# Reading a nanobody interface mutation by mutation

The target is a nucleotidyltransferase domain-containing protein from Candidatus Pacearchaeota archaeon.

Target sequence: MSKKIPNIEKILDFKEFLDDIVLVTGSYANNKQTSKSDIDLVIITKEDPFKKQKLIDNLTSLFLPKFHPIVISYKDFIEMLLDTKENYGKEIFKNRLLFRNSRRYYELIKEAVKNGFRG

Starting nanobody, numbered sequentially like the target: QVQLVESGGGSVQAGGSLRLSCAASGSTSSIYTIGWFRQAPGKEREGVAALIARYGLRYYADSVKGRFTVSLDNAKNTVYLQMNSLKPEDTALYYCAAIRDRSNSTLSEENFQYWGQGTQVTVSA

This is the structural model for those sequences.
């Protein structure tokens, strides 16, 4: 059974993210969280990430435990996977807990693999 | 603790280019987000671009996408805003700002702790 993430349901219930990939990385994704750990939230979207980043910042600003939200476009996520250097996209690939649109997430991975991503 | 100084503003005709600089000093290793904001006369200040240095993520408002580019020179602790294809609607006082330390807010204006004095950009028709 996957571990429940505090307040994740409030994010999932917010209609502005219905079509987005919603996942958690970091210590909450691999069960190494402590009482001091932030929740590393990632939203991967085909829409405007600038606007959505401001929305999620506002939605989560008062939550405890603290959320650390990052919104990434589909394009930027694929570019991160294809980069030769370590980055946050590769960190997500190695350690994630998917909450929404997991089929879309794996479609992006397949696209990256088609373009040279080896994991 | 962190001081930000903008430069590079000026007057230019529509279609022209300017490069703004935001030189950071002090405890610069703790800077999490650098943002560029602008305020036109009689309007509210708005976010234009941002860089999350740790993740290499760059964000742009729709009004400037494809025309503006943010970049970082780590050796000089300086963030640049390259502004191309300038329009009269880009006329504003431009600020750089920073969020120090990782927080639960990445881009919210109210969480930017350090602000430069602003540099004026004027674009004539």
């Amino acid at each position: 059974m996957s571990k429940k993430i505090p307040n994740i349901e409030k994010i999932l219930d917010f209609k502005e993210f219905l079509d987005d990939i919603v996942l958690v990385t970091g210590s909450y994704a691999n069960n190494k969280q402590t009482s001091k750990s932030d929740i590393d939230l990632v939203i991967i979207t085909k829409e405007d990430p600038f606007k959505k980043q401001k929305l999620i910042d506002n939605l989560t600003s008062l939550f405890l435990p603290k959320f650390h939200p990052i919104v990434i476009s589909y394009k930027d996520f694929i570019e991160m996977l294809l980069d030769t250097k370590e980055n946050y996209g590769k960190e997500i690939f190695k350690n994630r807990l998917l909450f929404r649109n997991s089929r879309r997430y794996y479609e992006l991975i397949k696209e990256a693999v088609k373009n040279g991503f080896r994991g | 603790q962190v001081q930000l100084v903008e430069s590079g503003g000026g007057s230019v005709q529509a279609g022209g280019s300017l490069r703004l600089s935001c030189a950071a000093s002090g405890s610069t290793s703790s800077i999490y987000t650098i943002g560029w904001f602008r305020q036109a006369p009689g309007k509210e200040r708005e976010g234009v671009a941002a860089l999350i240095a740790r993740y290499g993520l760059r964000y742009y408002a729709d009004s400037v996408k494809g025309r503006f580019t943010v970049s970082l020179d780590n050796a000089k602790n300086t963030v640049y805003l390259q502004m191309n294809s300038l329009k009269p609607e880009d006329t504003a006082l431009y600020y750089c700002a920073a969020i120090r330390d990782r927080s639960n807010s990445t881009l919210s204006e109210e969480n930017f702790q350090y602000w430069g004095q602003g540099t004026q950009v004027t674009v004539s028709a």

All structures and binding changes here are computed predictions, not laboratory measurements.

## Candidate 1: p.Tyr55Phe, p.Arg102Leu, p.Thr106Gln

Is this variant predicted to bind more strongly than the starting design, our parent sequence?

Prediction: No, far more weakly. Originally, binder Tyr55 lies against target Ile70 and Tyr88, Arg102 salt-bridges target Asp40, and Thr106 hydrogen-bonds to target Asp57 and Pro69. Leucine cannot form that bridge, but without a reliable model, the cause is uncertain.

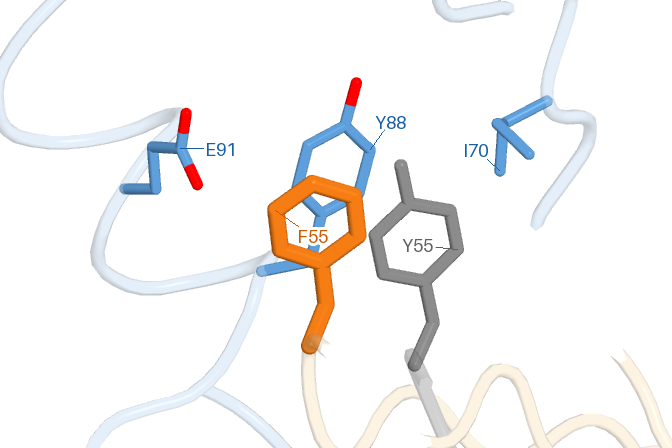
p.Tyr55Phe near target Ile70, Tyr88 and Glu91, with the old side chain gray, the new orange and the target blue. Only one of the repeated predictions is pictured each time, with dashes for its possible hydrogen bonds; the description keeps to bonds found in a majority of the models.

## Candidate 2: p.Leu57Val, p.Tyr59Lys, p.Ser105Arg

Are these mutations likely to reinforce the interaction?

Prediction: Yes, likely reinforced. The binder shifts position. In CDR2, Val57 keeps target Met80 and trades Ile72 for Tyr88. Lys59 retains target Phe50 and the Val71 backbone bond, adding a hydrogen bond to Gln53. In CDR3, Arg105 reaches target His68 and salt-bridges Asp38. The three share the credit and enter the parent sequence.

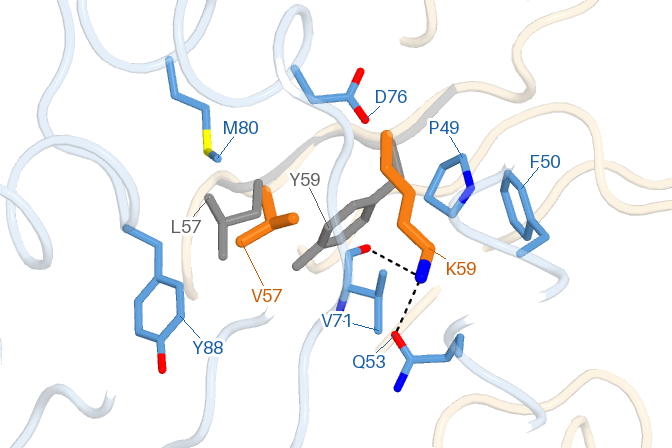
p.Tyr59Lys and p.Leu57Val near target Phe50, Gln53, Val71, Met80 and Tyr88, with the old binder laid onto the new pose.

## Candidate 3: p.Arg58Pro

How does this mutation affect binding?

Prediction: Very unfavourably, leaving no dependable placement. Binder Arg58 only grazes target Asp76, Met80 and Asp83, so direct contacts explain little. Proline may distort the backbone between Val57 and Lys59.

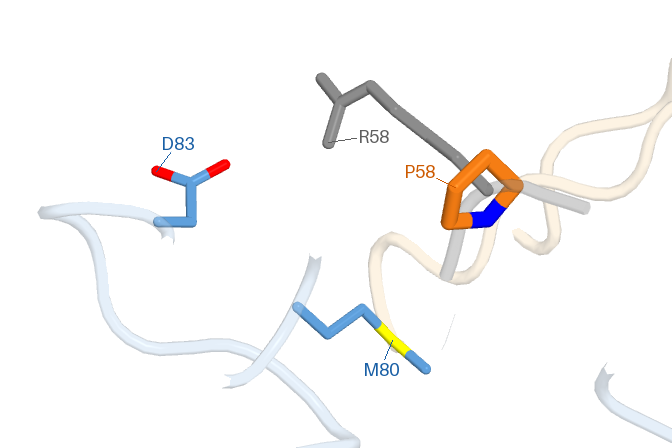
p.Arg58Pro near target Met80 and Asp83.

## Candidate 4: p.Thr106Lys

Is binding preserved in this variant?

Prediction: Preserved and improved. Like threonine, binder Lys106 rests against target Asp57, but it also hydrogen-bonds to Thr60 and the Phe67 backbone, probably thanks to its longer reach. Binder Leu107 gains target Ile70. Lys106 joins the parent sequence.

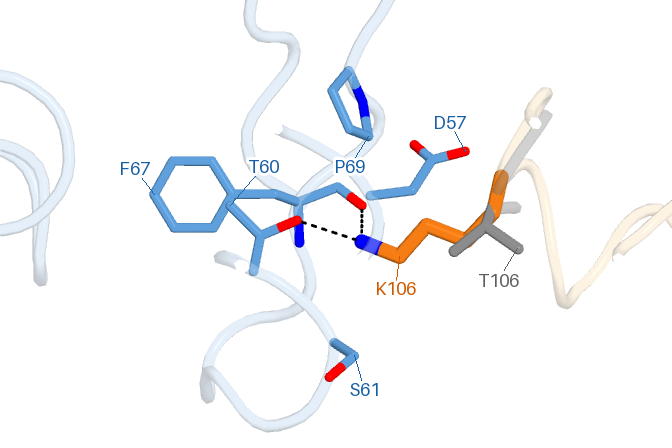
p.Thr106Lys near target Asp57, Thr60 and Phe67.

## Candidate 5: p.Ser103Ala, p.Arg105Leu, p.Glu110Asp

What happens to binding if we introduce these?

Prediction: It falls sharply, and the binder cannot be placed reliably. In the parent sequence, Ser103 skims target Lys66, Arg105 leans on target His68, and Glu110 salt-bridges target Lys54. Losing arginine's long side chain may matter, but it is not tested alone.

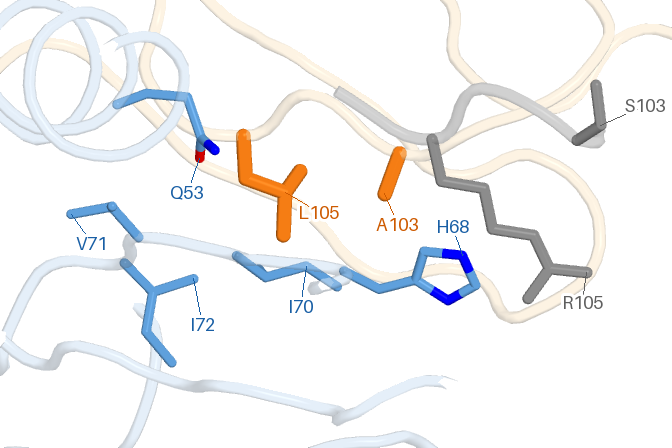
p.Arg105Leu and p.Ser103Ala, laid onto the earlier pose, with target Gln53, His68 and Ile70.

## Candidate 6: p.Tyr32Met, p.Val57Leu, p.Asn111Val

Is this variant predicted to bind more strongly?

Prediction: No, much more weakly. Binder Leu57 swaps target Tyr88 for Ile72, and binder Ile52 loses target Ile70. Positions 32 and 111 make little contact before or after. Leucine's bulk may unsettle CDR2, though the other mutations could alter loop shape.

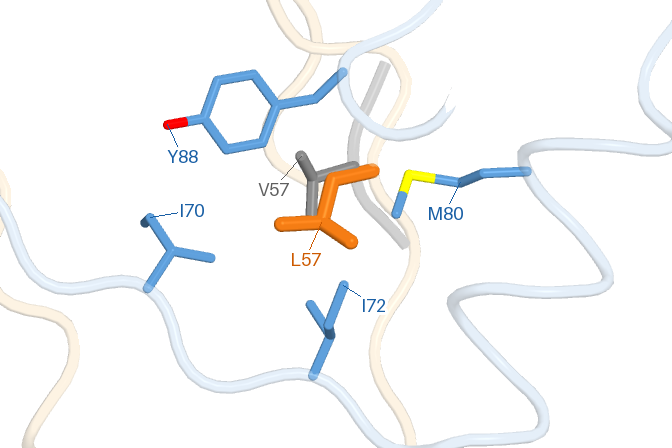
p.Val57Leu near target Ile70, Ile72, Met80 and Tyr88.

## Candidate 7: p.Lys59Val, p.Lys106Tyr, p.Glu110Asp

Is the interaction likely to be reinforced here?

Prediction: No, likely badly undermined. Binder Val59 touches target Pro49 and Phe50, and Tyr106 touches target Pro69, but both lysines' hydrogen bonds vanish, as does the salt bridge to target Lys54. Nonpolar contact apparently cannot compensate.

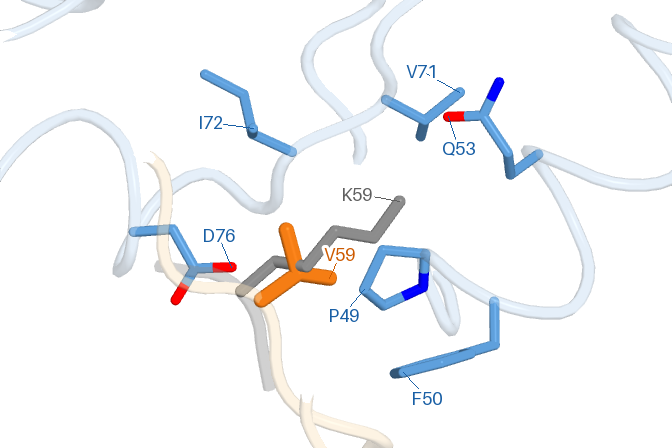
p.Lys59Val near target Pro49, Phe50, Gln53 and Val71.

## Candidate 8: p.Lys59Tyr, p.Lys106Gly, p.Ser108Thr

How would you characterise the effect on binding?

Prediction: Strongly unfavourable, with no credible complex. Both binder lysines are replaced, along with Ser108, which hydrogen-bonds to target Asp57. Glycine has no side chain to reach target Thr60, but the three effects cannot be separated.

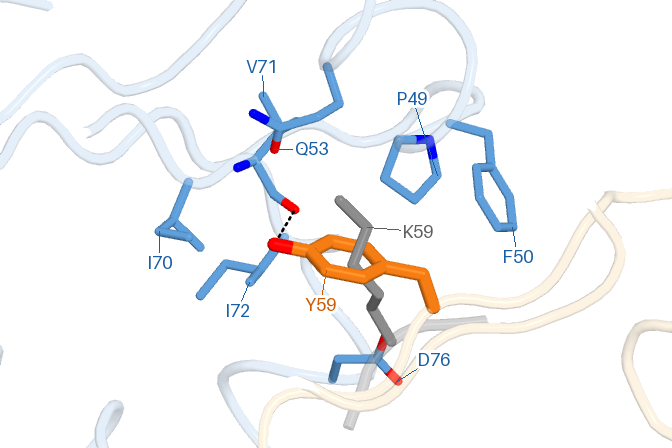
p.Lys59Tyr near target Phe50, Gln53, Val71 and Ile72.

## Candidate 9: p.Lys59Tyr

Does binding survive this reversion alone?

Prediction: No, it is greatly reduced, and the binder's position becomes uncertain. Lys59 runs along target Phe50 and Ile72 while bonding to Gln53 and Val71. Tyrosine served in the starting design, but its rigid ring may not suit the shifted arrangement.

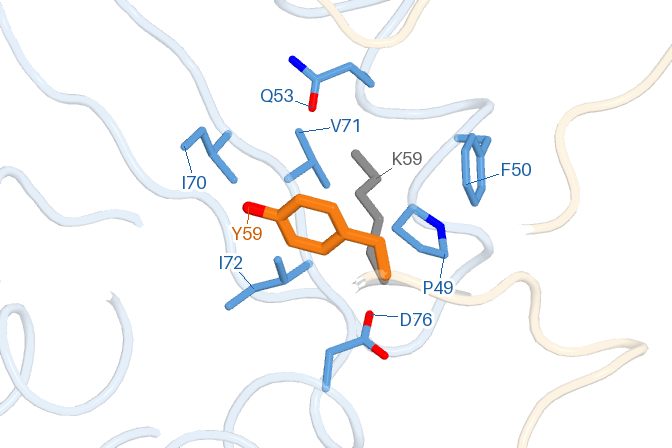
p.Lys59Tyr, laid onto the earlier pose, near target Phe50, Gln53, Val71 and Ile72.

## Candidate 10: p.Gly56Ile, p.Ser103Ala, p.Ser108Asp

Suppose we make these changes: what happens to binding?

Prediction: It drops steeply, without a trustworthy structure. Binder Gly56 and Ser103 have only marginal contacts. Isoleucine might crowd target Met80 and Asn87, while Asp108 would put negative charge beside target Asp57, serine's hydrogen-bond partner.

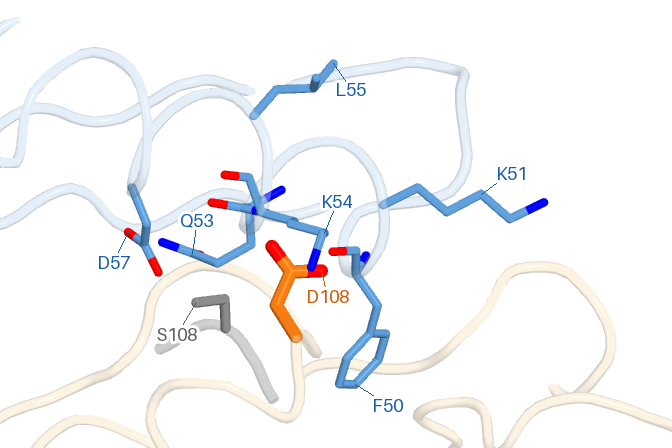
p.Ser108Asp, laid onto the earlier pose, near target Gln53, Lys54 and Asp57.

## Candidate 11: p.Tyr55Phe

Is this variant predicted to bind more strongly?

Prediction: No, it appears comparable. Binder Phe55 loses target Ile70 but keeps both its contact and its backbone hydrogen bond with Tyr88. The hydroxyl seems dispensable. The parent sequence retains tyrosine.

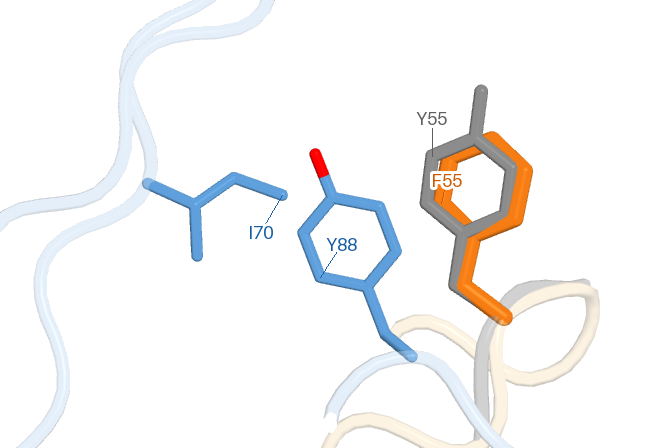
p.Tyr55Phe near target Ile70 and Tyr88.

## Candidate 12: p.Tyr55Trp, p.Lys59Asn, p.Ser108Ile

Are these likely to strengthen the interaction?

Prediction: No, they likely weaken it severely, and no convincing complex emerges. Tryptophan adds bulk beside target Tyr88, asparagine may be too short to reach target Gln53, and isoleucine lacks a hydroxyl for target Asp57. Any could contribute.

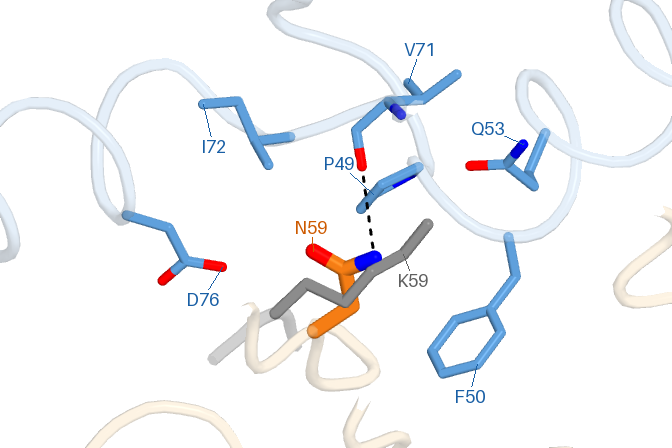
p.Lys59Asn near target Phe50, Gln53 and Val71.

## Candidate 13: p.Ser103Thr

What is the effect on binding?

Prediction: Neutral, with binding about the same. Binder Ser103 only brushes target Lys66, and threonine has no lasting partner, suggesting a peripheral position. The mutation is not kept.

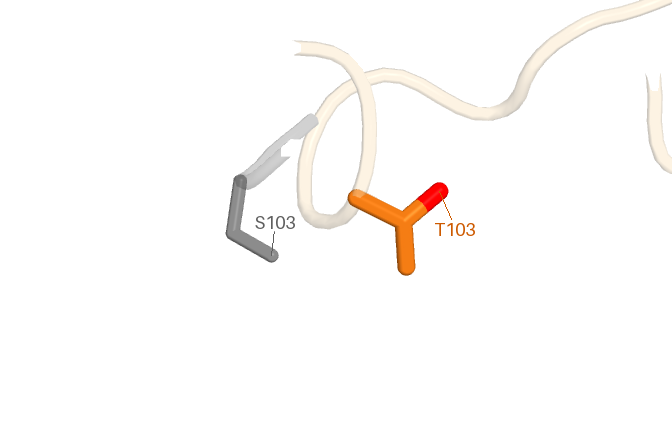
p.Ser103Thr, with no target residue close enough to draw.

## Candidate 14: p.Glu110Asp

Is binding preserved in this variant?

Prediction: Yes, essentially preserved. The shorter binder Asp110 gives up the salt bridge to target Lys54, which therefore seems to add little. This mutation alone is unlikely to explain candidates 5 and 7. Glu110 stays.

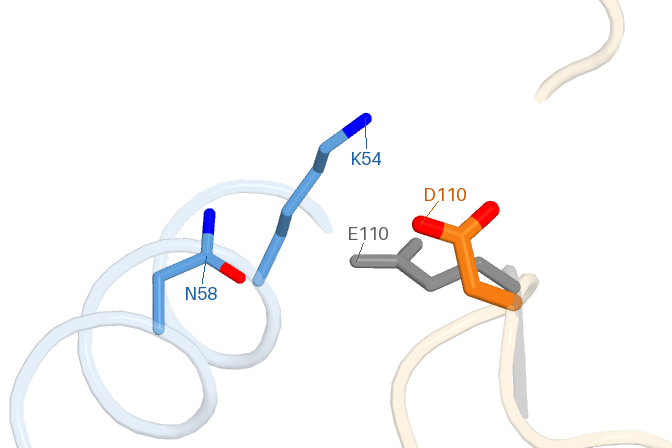
p.Glu110Asp near target Lys54 and Asn58.

## Candidate 15: p.Gly56Ser, p.Leu107Ile, p.Ser108Thr

What happens to binding with these substitutions?

Prediction: It decreases. Binder Ser56 settles against target Asn87, but Ile107 loses target Ile70, and positions 107 and 108 no longer hydrogen-bond to target Asp57. Branching next to the backbone may disturb this stretch of CDR3.

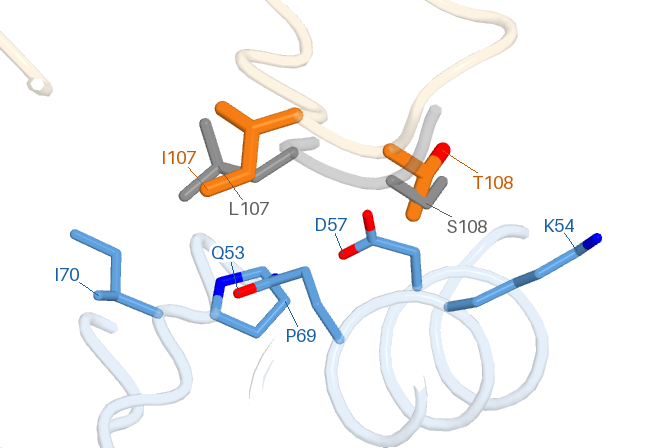
p.Ser108Thr and p.Leu107Ile near target Gln53, Asp57 and Ile70.

## Candidate 16: p.Gly56Pro, p.Leu107Arg, p.Ser108Ala

Is this variant predicted to bind more strongly?

Prediction: No, more weakly. Binder Pro56 takes over Tyr55's backbone bond to target Tyr88. Arg107 loses target Gln53 and Ile70, and Ala108 bonds to target Asp57 only through its backbone. Binder Arg102 regains target Asp40 and His68, apparently not enough to compensate.

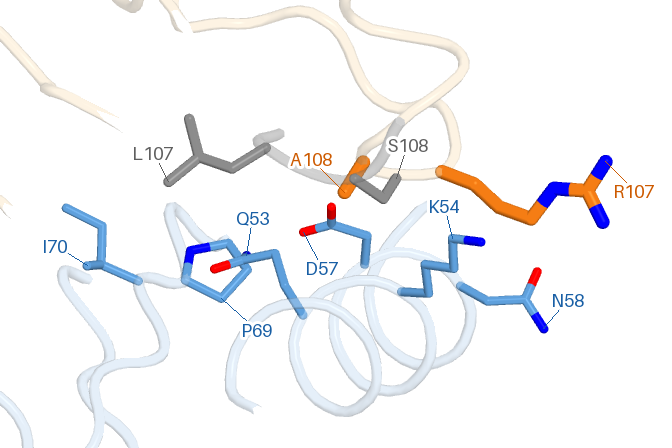
p.Ser108Ala and p.Leu107Arg near target Gln53, Asp57 and Ile70.

## What this target wants

The best design is candidate 4, carrying p.Leu57Val, p.Tyr59Lys, p.Ser105Arg and p.Thr106Lys. It is confidently modelled and predicted to bind far better than the start.

Final sequence: QVQLVESGGGSVQAGGSLRLSCAASGSTSSIYTIGWFRQAPGKEREGVAALIARYGVRKYADSVKGRFTVSLDNAKNTVYLQMNSLKPEDTALYYCAAIRDRSNRKLSEENFQYWGQGTQVTVSA

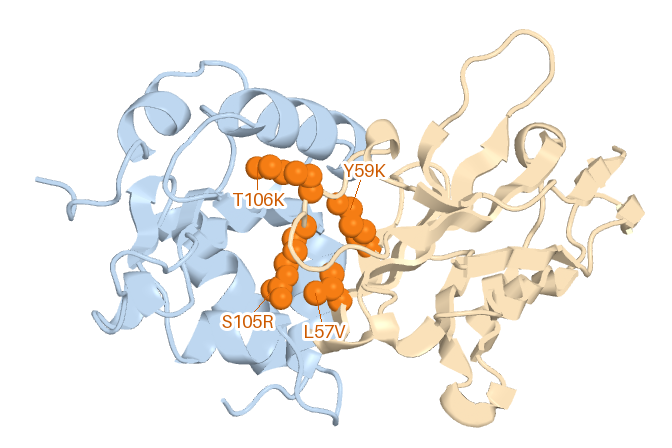
The final complex, target pale blue and binder pale orange, with mutated side chains as orange spheres.

The predictions favour long, flexible hydrogen-bond donors at two binder positions: Lys59 for target Gln53 and the Val71 backbone, and Lys106 for target Thr60 and the Phe67 backbone. Single mutations support both. Tyrosine or phenylalanine at 55 suits target Tyr88.

Evidence from combined mutations is less certain. It favours compact Val57 against target Met80 and Tyr88, Arg105 against target His68, Leu107 against target Ile70, and small, polar Ser108 at target Asp57. Binder positions 103 and 110 tolerate conservative changes.

The predictions argue against proline at 58, replacing either lysine and, more tentatively, replacing Gly56 or putting branched or acidic side chains at 108.